Tuning a minibinder against FliS

The target is the flagellar secretion chaperone FliS from Psychromonas.

Target sequence: MLMSKRPNNAYKKTQVEAQAAASTSIELIRMLHVKLSEEIDKISFHIERKNIELKATAAQKSMDILIALDSSLDLSSGNELINNLHRIYEYSIRQIYEASKNNDVAEINKLKPILQDIKEGWEGLSA

Starting binder sequence: QPTAEERLANNPEVRSEVTELLDEAQKVADARGDDDEDDESETTPERQARKFRRYPKLYKKAVEAQ

Predicted complex (target, then binder):
Amino acid sequence: MLMSKRPNNAYKKTQVEAQAAASTSIELIRMLHVKLSEEIDKISFHIERKNIELKATAAQKSMDILIALDSSLDLSSGNELINNLHRIYEYSIRQIYEASKNNDVAEINKLKPILQDIKEGWEGLSA
Amino acid sequence: QPTAEERLANNPEVRSEVTELLDEAQKVADARGDDDEDDESETTPERQARKFRRYPKLYKKAVEAQ
């Protein structure tokens, strides 16, 4: 079945098909971002209350979520957006580790809007 | 029972579906001539995240408009 090129129609159809095929995967990613936001809020809360064990637990959960999100990215694709997402997730893991170790609420607070923007990007794709 | 993290990490189908989605979304944005991306060479995490936030909105509008 060989077809001549009809770029406009095929292009739109491919986008709709890709979004539908990824809908369960995107929903899982979105749910993890919701959980991530909750765990990150706990880090800053427990730093301020000097609850060292609860802070460490929230930091570890946050980093585990980010590792899972990063694993959803196929870096061999050469897609620049995927590479940038990977860099943001990798940066976030490192910032959480360092900010938690140093009890640095300011660094946690800088990370929140970054991850909120990423979460909103994924939410846009799922809806 | 696999956790949500394990379901994502151990699923090559997720990687394929996400890659295909983002590839197609980027092609739509490029075809529309969206040169308004922050084209500053700045690579700050804030700017990269904001770019991703805007990108699916443009993708959805392109799909619905056509």

All structures and changes in binding described here are computed predictions rather than measurements.

The first mutant carried A29F, in the binder's second helix, where Ala29 had no steady contact with FliS. It ranked about the same as the starting design, which remained the baseline. Phe29 found no lasting partner either, so the added ring probably had nothing to rest against.

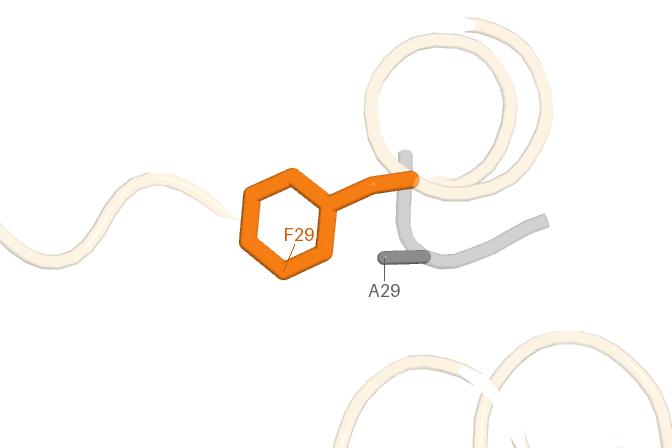
The A29F site, with no target residue near enough to draw; close-ups show the old side chain in gray, the new one in orange and target residues in blue. These views use one predicted model apiece and draw its polar contacts as dashes; some don't hold up in repeat predictions, and the text doesn't count them.

R15K changed an arginine in the second helix that hydrogen-bonded to the backbone of FliS Ser71 and lay along the target from Ser71 to Asp74. The ranking hardly moved, and the baseline stayed. Lys15 dropped the hydrogen bond but still touched target residues Ser72, Leu73 and Asp74, while binder Leu8 lost touch with target Ala68. That hydrogen bond apparently contributed little.

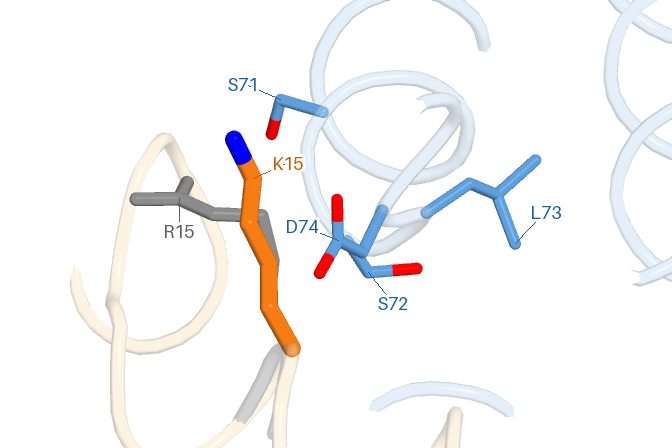
R15K beside target residues Ser71, Ser72, Leu73 and Asp74.

Further along the same helix, V28M replaced a valine with no consistent partner on the target. This mutant ranked level with the baseline and was set aside. Met28 made no stable contact despite its longer reach, and a new one between binder Leu22 and target Leu81 brought no evident benefit.

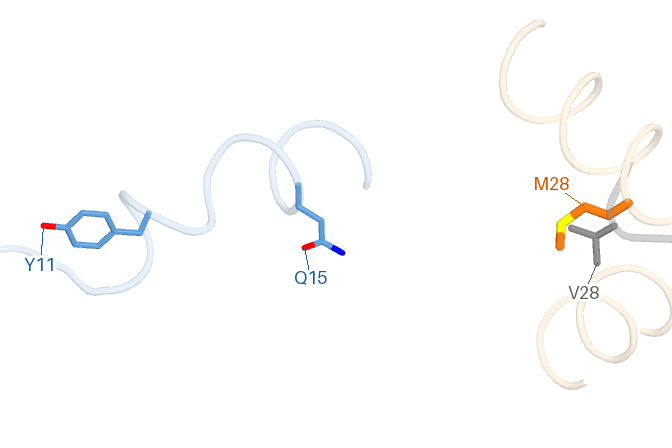
V28M with target residues Tyr11 and Gln15.

In the binder's first helix, L8V shortened a leucine that nestled against Ile29, Leu32, Ala68, Leu69 and Ser72 of FliS. The mutant ranked better and became the baseline. Val8 kept target Leu32, picked up Leu28 and gave up the rest. Nearby, binder Glu5 lost its contact with target Leu32 and its salt bridge to Lys35, ending up against the like-charged Asp64. These contacts do not readily explain the gain, although a smaller hydrophobic side chain may have let the helix settle more comfortably.

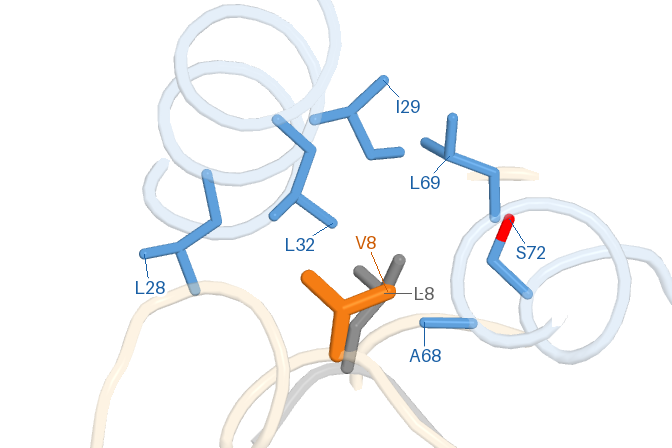
L8V among target residues Leu28, Ile29, Leu32, Ala68, Leu69 and Ser72.

With Val8 carried forward, S16T added a methyl group to a second-helix serine that did not regularly meet FliS. The result was a near tie, so serine stayed. Thr16 did not engage the target either, which probably explains the indifference, though binder Glu17 lost its packing against target Ser25.

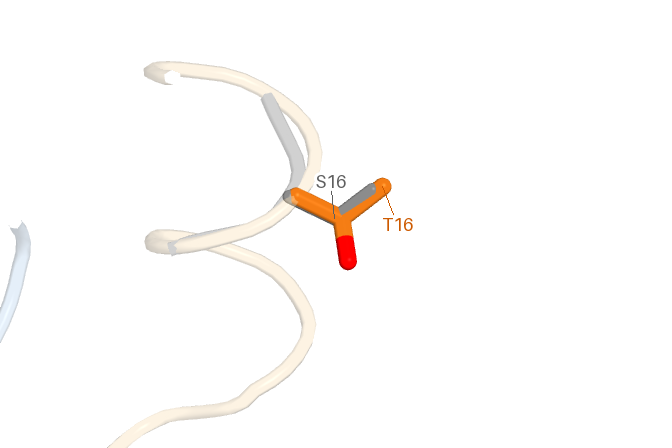
S16T, with the old binder laid onto the new pose and no target residue close enough to show.

E5I removed the first-helix glutamate that now sat against the negatively charged Asp64 of FliS. It ranked neither clearly better nor clearly worse and was not kept. Ile5 lay against target Leu32 and Ile65. Trading a likely repulsion for hydrophobic contact looks attractive, so the flat result suggests that this position had little influence.

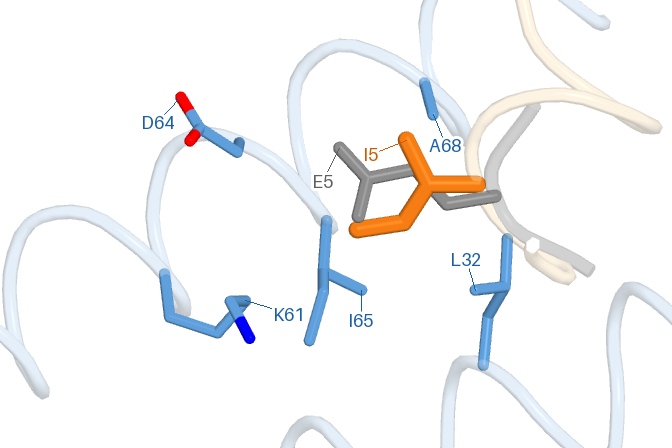
E5I near target residues Leu32, Lys61, Asp64, Ile65 and Ala68.

R15I put a branched hydrophobic residue in place of binder Arg15, which still hydrogen-bonded to the target's Ser71 backbone and touched Ser72, Leu73 and Asp74. The ranking held steady, as did the baseline. Ile15 retained target Ser72 and Asp74, and binder Gln26 gained contact with target Leu81. Taken with R15K, this suggests that neither the hydrogen bond nor the positive charge was essential.

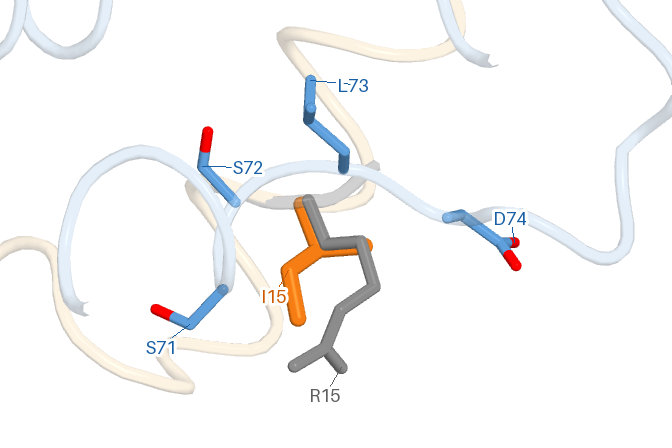
R15I alongside the target stretch from Ser71 to Asp74.

In the binder's third helix, A49K introduced a lysine where alanine had fitted against Ile114 and Ile118 of FliS. This mutant ranked far worse and was dropped. The binder could no longer be placed reliably, leaving no new contacts to interpret. Most likely, a hydrophobic space suited to a methyl group could not accommodate a long, charged side chain.

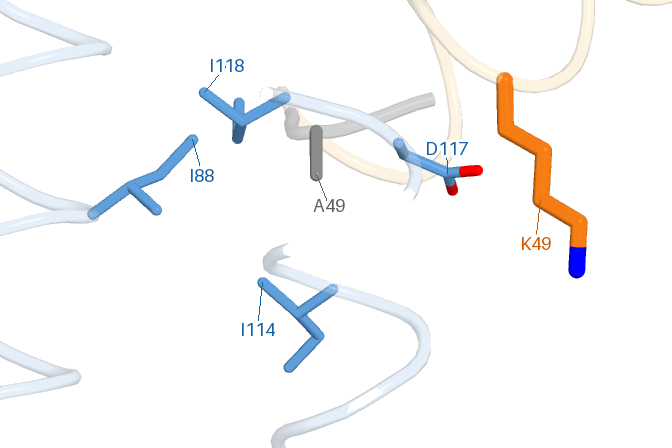
A49K laid onto the earlier design's pose, with target residues Ile88, Ile114, Asp117 and Ile118.

E17V altered a second-helix glutamate that touched and hydrogen-bonded to target Ser25. It ranked on a par with the baseline and was not carried forward. Val17 rested against FliS Ala22, Ser25 and Ile26, while binder Phe52 lost contact with target Leu125. The new nonpolar packing may have roughly offset the losses.

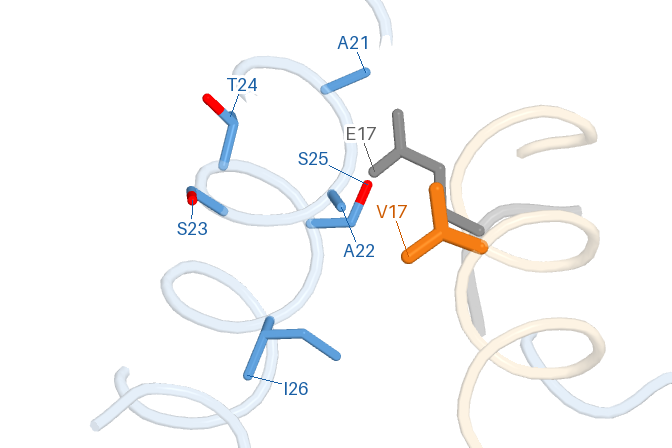
E17V beside target residues Ala21 through Ile26.

Next door, V18S swapped a valine that leaned on target Trp122 for a small polar residue. The mutant ranked worse, so valine stayed. Ser18 still reached that tryptophan. Elsewhere, binder Glu5 left target Asp64 and returned to Leu32 and Lys35, and binder Val14 met target Ile29. Those shifts look harmless, so the likelier cost was putting a hydroxyl where a hydrophobic side chain had covered the aromatic ring.

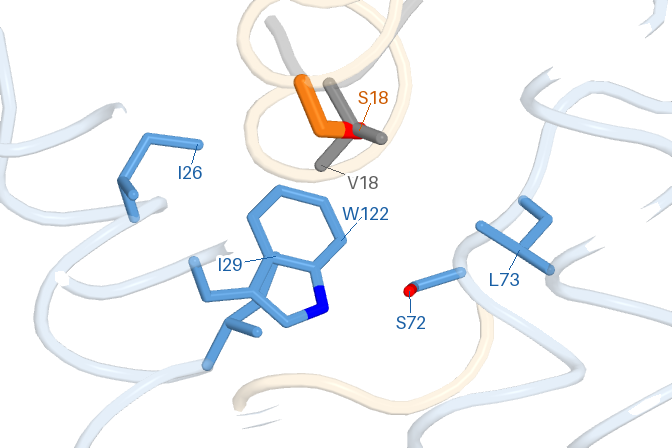
V18S with target residues Ile26, Ile29, Ser72, Leu73 and Trp122.

F52L changed a third-helix phenylalanine that spanned Leu81, Leu85, Ile118, Gly121, Trp122 and Leu125 of FliS. Leucine ranked worse here and was not adopted. It held on to target Leu81, Leu85 and Ile118 and added Asn84, but no longer reached Gly121, Trp122 or Leu125. Binder Lys60 also gained contact with target Ala127. Leucine seems to have supplied suitable chemistry with too little surface to fill the site.

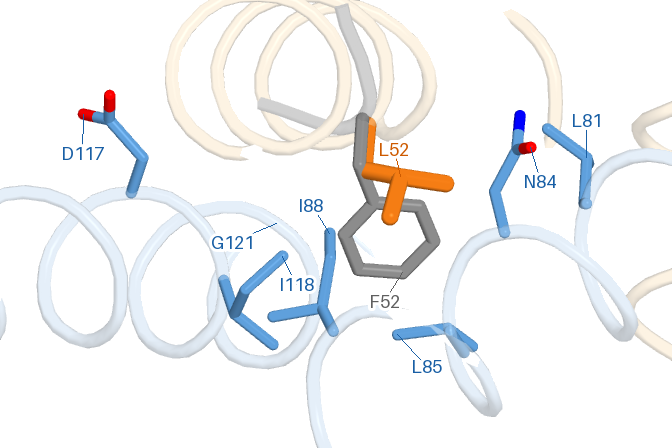
F52L among target residues including Leu81, Asn84, Leu85, Ile118 and Gly121.

Back in the second helix, L22R replaced a leucine whose side chain lay against target Leu81 and Ile82 and whose backbone hydrogen-bonded to target Asn79. It ranked far worse, and the baseline stood. No trustworthy arrangement of the complex emerged. Arginine is longer than leucine and costly to remove from water, so it probably could not settle on this hydrophobic patch.

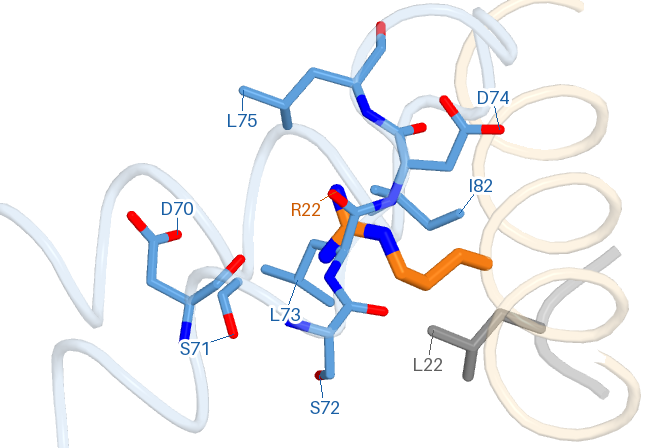
L22R laid onto the earlier design's pose, with target residues Asp70 through Leu75 and Ile82.

F52K placed a lysine where the binder's Phe52 ring contacted the nonpolar surface around target Leu85, Ile118 and Trp122. This mutant ranked far worse and was discarded. Its position on FliS was too uncertain to assign contacts. The likely penalty was twofold: losing the broad ring and bringing a charge into hydrophobic surroundings.

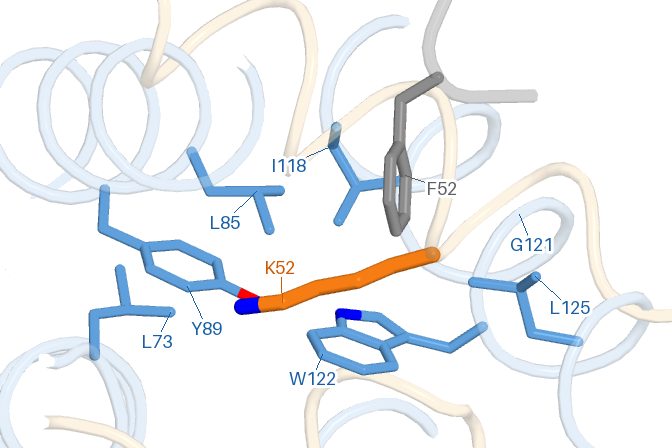
F52K laid onto the earlier design's pose, with target residues including Leu85, Ile118, Trp122 and Leu125.

R50K exchanged one positive residue for another in the third helix, where Arg50 only grazed target Asp117. The ranking was essentially unchanged, so arginine remained. Lys50 formed a salt bridge with that aspartate, binder Leu21 gained contact with target Gln19, and binder Glu17 lost its packing against target Ser25. Water competes for charged groups, which may be why the salt bridge added so little.

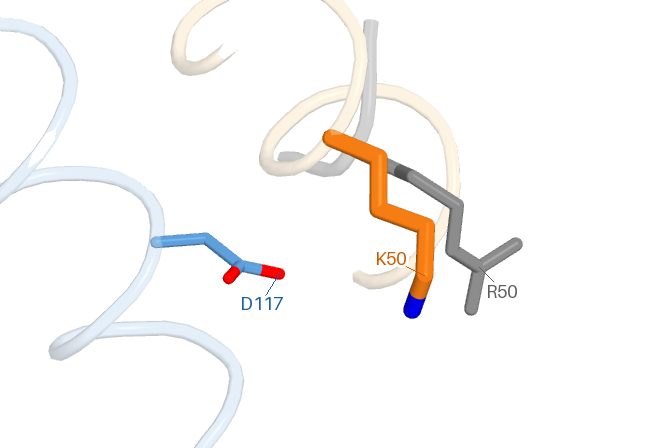
R50K next to target residue Asp117.

A25V enlarged a second-helix alanine that just brushed Leu81 of FliS. The mutant ranked better, making L8V/A25V the baseline. Val25 now packed against that leucine, while binder Gln48 gained contact with target Asn84 and binder Pro56 lost it with target Gly124. Valine's extra methyl groups plausibly closed a small gap between hydrophobic surfaces.

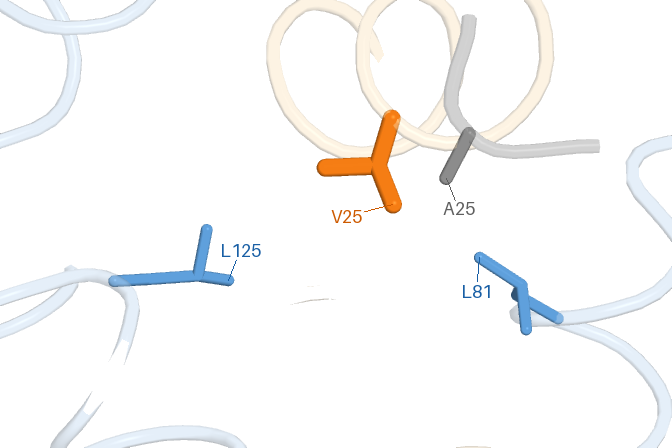
A25V with target residues Leu81 and Leu125.

On this baseline, F52A cut away the binder ring that sat against target Leu85, Ile118, Gly121 and Trp122. The result ranked far worse, and phenylalanine was retained. The prediction gave no dependable placement for the binder. Since alanine adds no charge, the loss of hydrophobic bulk alone appears enough to undermine the interface, consistent with the milder setback from leucine.

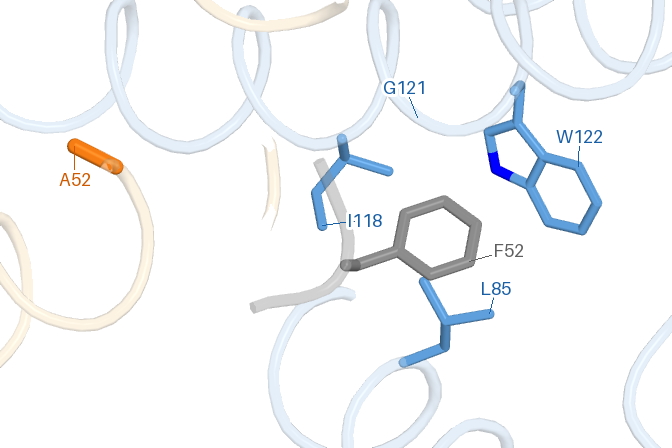
F52A laid onto the earlier design's pose, with target residues Leu85, Ile118, Gly121 and Trp122.

The best design overall was L8V/A25V, which ranked far better than the start and had a confidently predicted interface.

Final binder sequence: QPTAEERVANNPEVRSEVTELLDEVQKVADARGDDDEDDESETTPERQARKFRRYPKLYKKAVEAQ

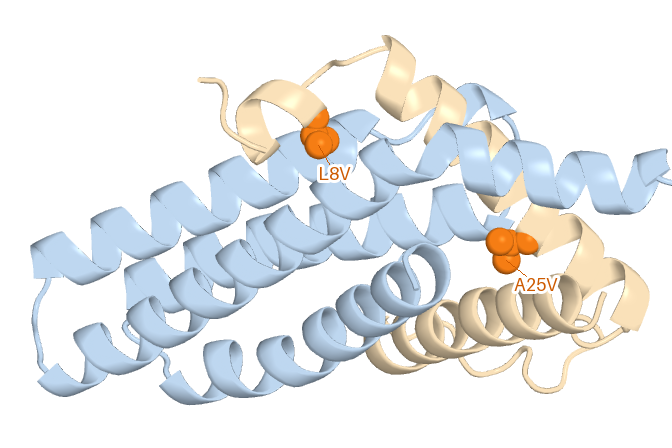
The whole final complex, with FliS in pale blue, the binder in pale orange and the L8V/A25V side chains as orange spheres.

For this target, the predictions favor a binder built around well-fitted hydrophobic contacts. In the binder's third helix, they favor a large aromatic residue at position 52, facing target Leu85, Ile118, Gly121 and Trp122, and a small nonpolar one at position 49, facing target Ile114 and Ile118. In the second helix, they favor hydrophobic side chains: Val18 near target Trp122, Leu22 on target Ile82 and Val25 on target Leu81. Size is best judged site by site, since valine was preferred to the smaller alanine at position 25 but also to the larger leucine at position 8, where it met target Leu28 and Leu32.

The polar residues at binder positions 5, 15, 17 and 50 tolerated the mutations tried, as did positions 16, 28 and 29, which lacked steady contacts. What the predictions argue against is a long, positively charged side chain at binder position 22, 49 or 52, a small polar one at 18, or shrinking the phenylalanine at 52.